The target is ADP-ribosylation/crystallin J1.

Target sequence: MKSDRTAQTPPTTTLWRPTGPQELALVEAADWRAWPPRLPEQPIFYPVLNEDYAIRIARDWNVPASGVGYVTRFEADTAFLARYPVQQAGGRTILELWVPAEELGEFNRHIVGRIEVVHEFRPQS

Starting antibody Fv, numbered sequentially along each chain: VH: EVQLVQSGAEVKKPGSSVKVSCKASGGSSENYSDSWVRQAPGQGLEWMGVIYPIFGTTNYAQKFQGRVTITADESTSTAYMELSSLRSEDTAVYYCARSFGGGTAFFSWGQGTLVTVSS VL: NFMLTQPHSVSESPGKTVTISCTRSSGSITDHGVQWYQQRPGSAPTTVIYENSRRPSGVPDRFSGSIDSSSNSASLTISGLKTEDEADYYCQSYDIEADEIVFGGGTKLTVL

Every structure and binding outcome here is computed rather than measured.

Is heavy-chain I54F with light-chain D99K a predicted upgrade over the starting design? No, it's a large downgrade. The isoleucine rests against target I57, D60 and W61, and the aspartate hydrogen-bonds to the backbone of target G90 and G91. The candidate cannot be placed reliably, and neither mutation can be singled out.

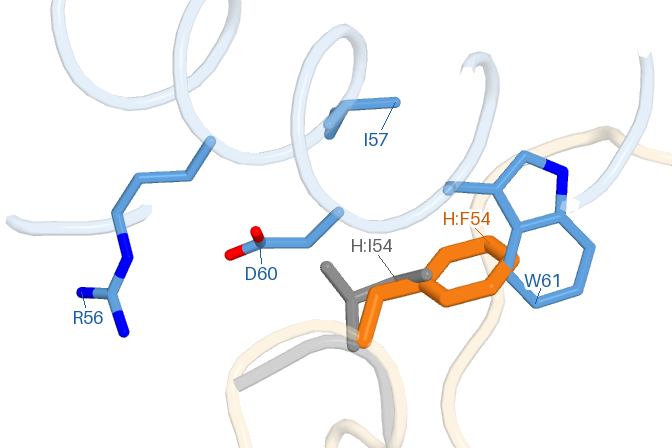
Heavy-chain I54F is overlaid on the earlier pose, with the old side chain gray, the new one orange, and target R56, I57, D60 and W61 blue. The close-ups each come from a single predicted structure, whose polar contacts are dashed; a bond that most other predictions lack is treated as absent in the text.

Would heavy-chain I54L be a step backward? Yes, predicted binding worsens. Leucine meets the same target I57, D60 and W61, so the contacts don't explain the loss. Isoleucine's branching may simply fit better.

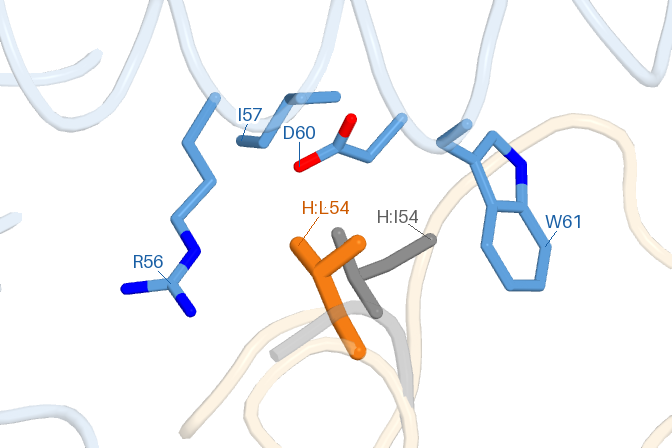
Heavy-chain I54L is shown with target R56, I57, D60 and W61.

How does predicted affinity change with heavy-chain N31T and Y52F? It rises, and this becomes the working design. Threonine keeps the backbone hydrogen bond to target Y46, adds further hydrogen bonding there, and packs against target I57 and W61, as suits a side chain bearing both hydroxyl and methyl groups. Phenylalanine retains tyrosine's contact with target I94. Either mutation could contribute.

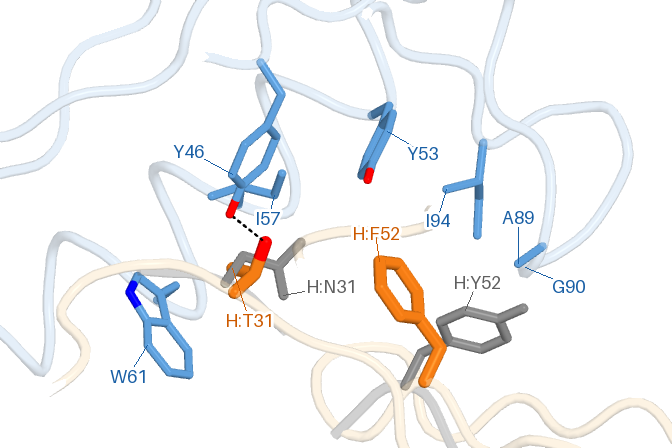
Heavy-chain N31T and Y52F are shown with target Y46, I57, W61 and I94.

Does heavy-chain F100Y improve predicted binding, or is it a liability? It's a serious liability. The ring still meets target P43 and now reaches I44, leaving the drop unexplained. The added hydroxyl may be costly to bury in this nonpolar patch.

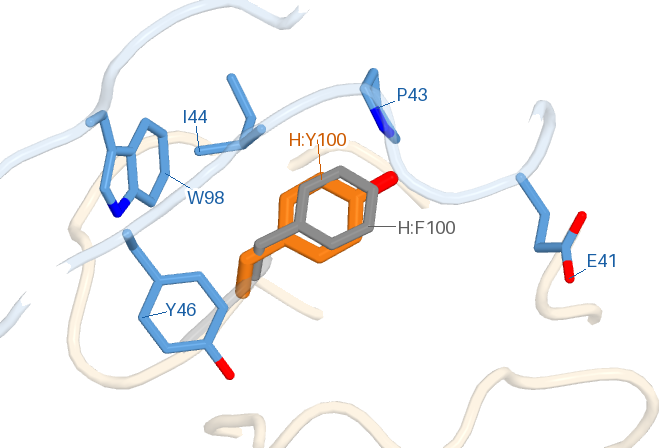
Heavy-chain F100Y is shown with target P43, I44 and Y46.

Is heavy-chain S29T with light-chain E51N an upgrade? Yes, it's a predicted upgrade, and both carry forward. Threonine keeps serine's hydrogen bond to target Q42 but loses its backbone bond to W61. Asparagine gives up glutamate's bond to target Q87, only grazing Q87 and W98. The gain may arise elsewhere, as heavy-chain F100 settles against target I44 and light-chain I96 against target Q88.

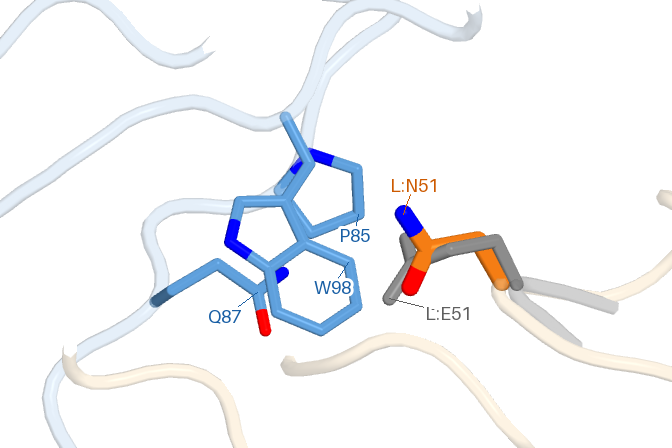
Light-chain E51N is shown with target P85, Q87 and W98.

Would heavy-chain A105H with light-chain G33L be a step backward? Yes, predicted binding worsens sharply, and no dependable complex emerges. The alanine lies against target W98 and the glycine skims target P85, so either larger replacement might crowd the interface.

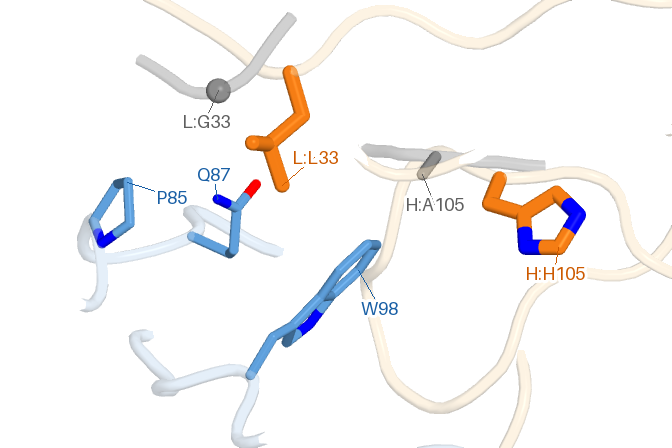
Light-chain G33L and heavy-chain A105H are shown with target P85, Q87 and W98.

What does heavy-chain G103K do to predicted affinity? It falls steeply, and the binder's placement becomes uncertain. Glycine's backbone hydrogen-bonds to target E96. Lysine could complement that acid, but such a close approach probably leaves it no room.

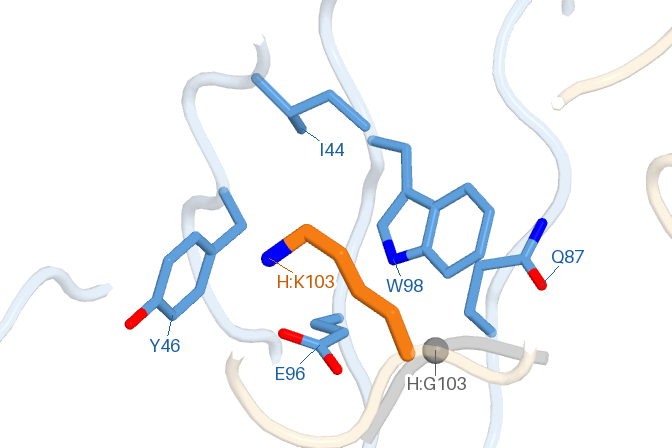
Heavy-chain G103K is shown with target Y46, E96 and W98.

Does pairing heavy-chain T29L with G103K help or hurt? It's a major predicted liability, again without a trustworthy pose. Leucine lacks a hydroxyl to offer target Q42, threonine's hydrogen-bond partner. Because heavy-chain G103K is damaging alone, leucine's own effect stays unknown.

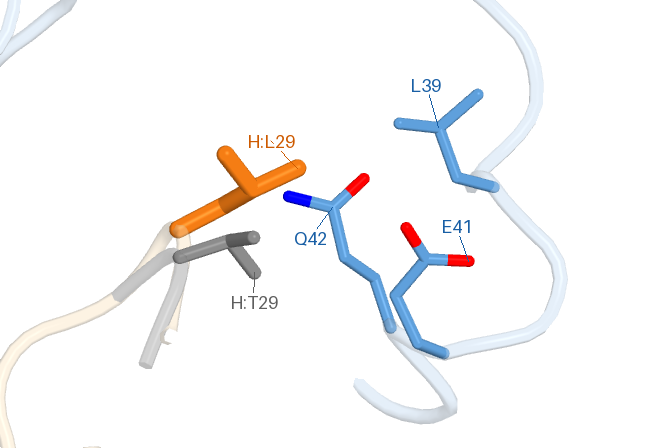
Heavy-chain T29L is shown with target L39, E41 and Q42.

Is light-chain N51P an upgrade over the working design? No, it's a predicted downgrade. The faint contact with target Q87 and W98 disappears, and heavy-chain E30 loses its salt bridge to target R38. Although other contacts form, proline's rigid backbone may shift the binder unfavorably.

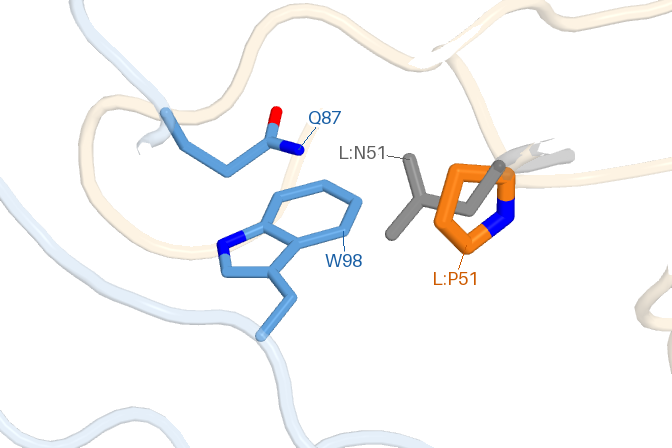
Light-chain N51P is shown with target Q87 and W98.

Would heavy-chain F52D with G102L set the binder back? Yes, modelled binding worsens greatly. Aspartate trades the ring's packing against target A89 and G90 for a salt bridge to R92. Leucine reaches target Y53 and I94 and keeps glycine's backbone bond to E96, but loses that to A89. Losing the ring, adding bulk, or both may outweigh the gains.

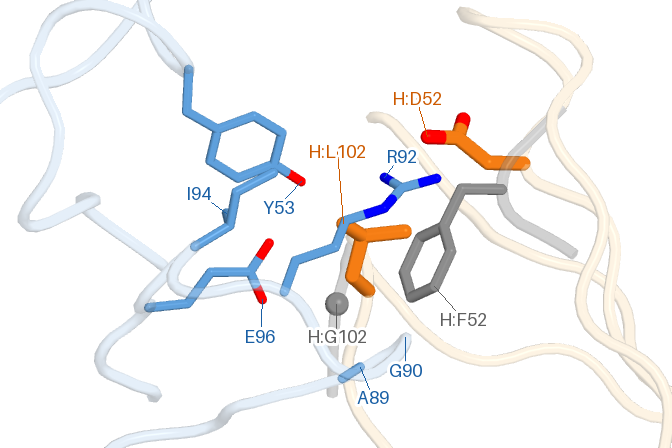
Heavy-chain G102L and F52D are shown with target Y53, A89, R92, I94 and E96.

How does predicted affinity respond to heavy-chain F55Y with G101L? It plunges, with no reliable pose to inspect. The phenylalanine nestles against target Y53, R56 and I94, while the glycine brushes target Y46, Y53 and E96. An extra hydroxyl or a bulky leucine may not fit.

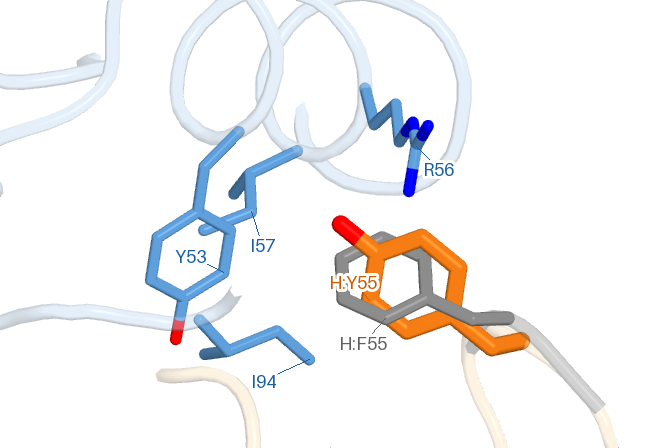
Heavy-chain F55Y is shown with target Y53, R56, I57 and I94.

Is light-chain D99R an improvement or a liability? It's a severe predicted liability. Aspartate only skims target Q88, A89 and G91, and arginine only G90. However, light-chain H32 loses its bond to the target V86 backbone and light-chain I96 its packing against target Q88, suggesting that the long, positive side chain unsettles its neighbors.

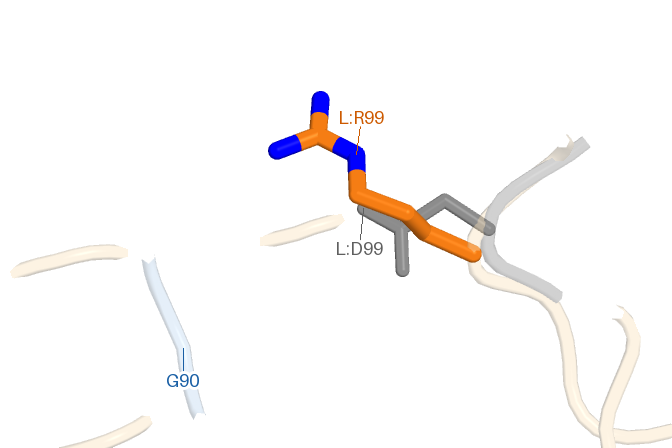
Light-chain D99R is shown with target G90, the old binder overlaid on the new pose.

Is heavy-chain A105Y an upgrade? No, it's a large predicted downgrade. Tyrosine meets target W98 as alanine does, but heavy-chain F107 loses that tryptophan, and heavy-chain T104 loses target Q87 and A89. The big ring probably displaces the surrounding loop.

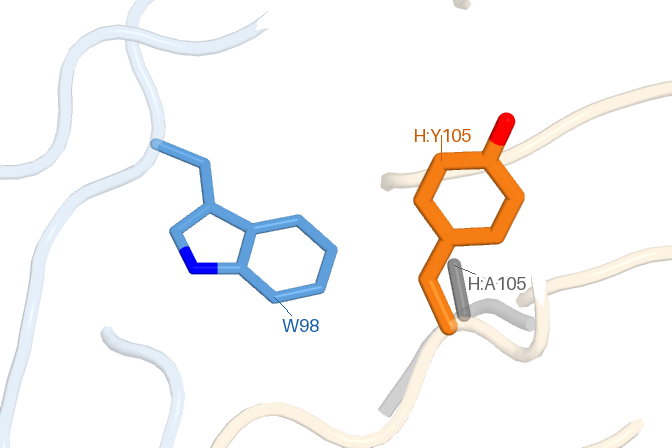
Heavy-chain A105Y is shown with target W98.

Would light-chain I96H be a step backward? No, predicted binding more or less stands still, and isoleucine stays. Packing against target Q88 fades to a light touch, perhaps offset by a new backbone hydrogen bond from heavy-chain G102 to target Y53.

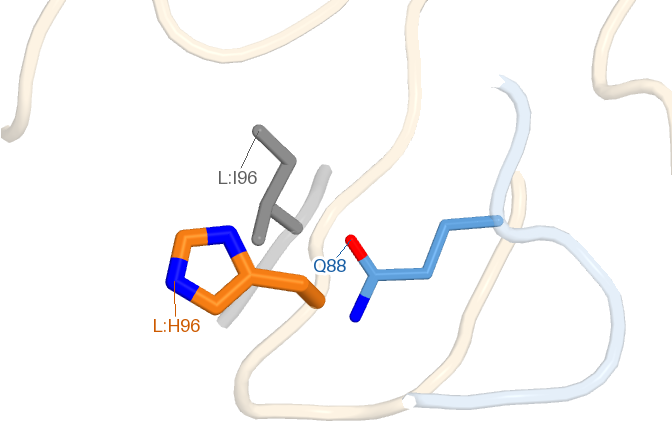
Light-chain I96H is shown with target Q88.

Which way does heavy-chain G102V move predicted affinity? It rises, and valine joins the working design. The backbone bond to target E96 survives, that to A89 goes, and the new side chain packs against target I94 and E96. This compact nonpolar contact, with heavy-chain I54 gaining target I57 and heavy-chain F107 gaining target I44, seems to outweigh bonds lost along target V86 to A89.

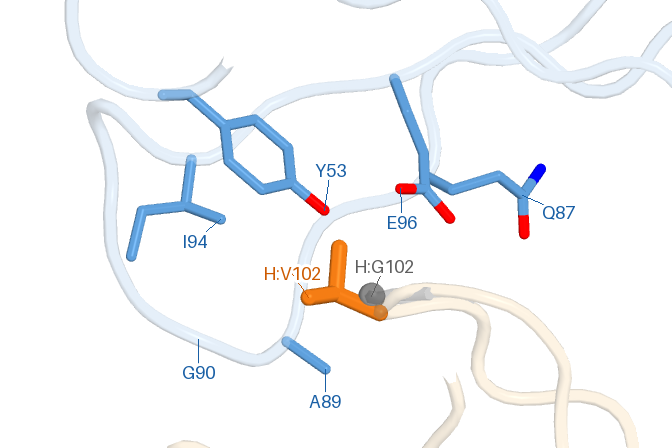
Heavy-chain G102V is shown with target Y53, A89, I94 and E96.

Does heavy-chain E30R with F55M improve predicted binding, or is it a liability? It's a substantial liability. Arginine gains packing against target I57 and W61, but forfeits glutamate's salt bridges to target R17 and R38 and brings positive charge near R17. Methionine keeps phenylalanine's partners, target Y53, R56 and I94. Charge reversal is a plausible cause, though it isn't tested alone.

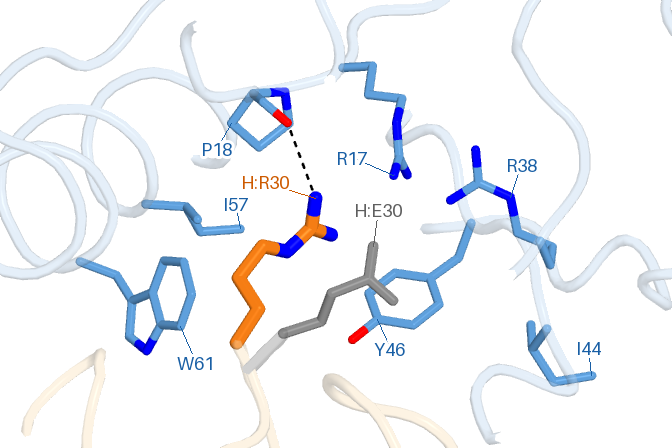
Heavy-chain E30R is shown with target R17, R38, Y46 and W61.

Is heavy-chain G101A with light-chain Y94T an upgrade? No, it's a steep predicted downgrade. Alanine presses against target Y46, which glycine only brushes, while threonine loses tyrosine's contact with target A89. Crowding from the methyl, loss of the ring, or both could be responsible.

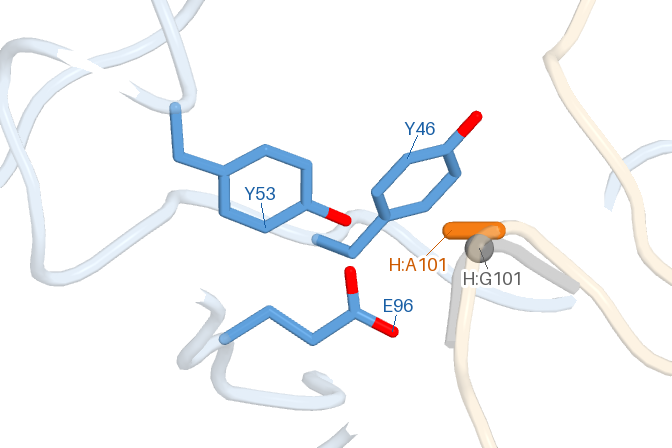
Heavy-chain G101A is shown with target Y46, Y53 and E96.

The best design carries heavy-chain S29T, N31T, Y52F and G102V with light-chain E51N, and is predicted to bind far better than the start, with a confidently modelled interface.

Final sequence: VH: EVQLVQSGAEVKKPGSSVKVSCKASGGSTETYSDSWVRQAPGQGLEWMGVIFPIFGTTNYAQKFQGRVTITADESTSTAYMELSSLRSEDTAVYYCARSFGVGTAFFSWGQGTLVTVSS VL: NFMLTQPHSVSESPGKTVTISCTRSSGSITDHGVQWYQQRPGSAPTTVIYNNSRRPSGVPDRFSGSIDSSSNSASLTISGLKTEDEADYYCQSYDIEADEIVFGGGTKLTVL

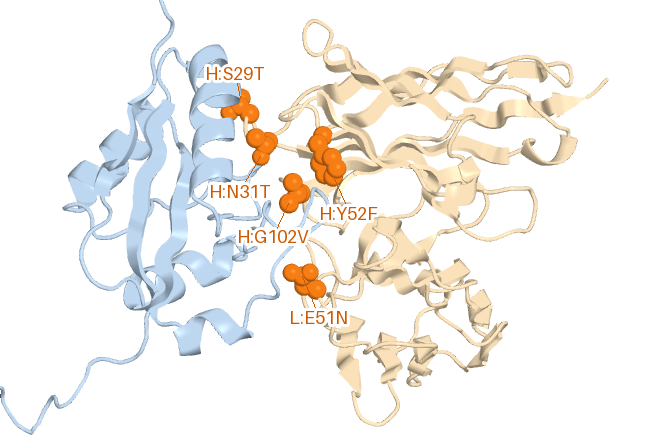
The final complex shows the target in pale blue, the binder in pale orange, and side chains that differ from the start as orange spheres.

The predictions favor an interface carried mainly by the heavy chain. Acidic heavy-chain E30 pairs with target R17 and R38, and heavy-chain T31 hydrogen-bonds to target Y46 while packing against I57 and W61. Nonpolar heavy-chain F52, I54 and F55 cover the target helix around I57 and the neighboring loop. Aromatic heavy-chain F100 and F107 and light-chain Y50 cover target P43, I44 and W98, while light-chain R54 pairs with target E103.

Near target E96 and W98, the predictions favor compact residues: valine at heavy-chain 102, glycine at 103, alanine at 105 and, less certainly, glycine at 101. They disfavor bulk at heavy-chain 103 or 105, proline at light-chain 51, and positive charge at light-chain 99 and probably heavy-chain 30. Even the conservative heavy-chain I54L and F100Y lower predicted affinity, so exact shape appears to matter alongside chemical class.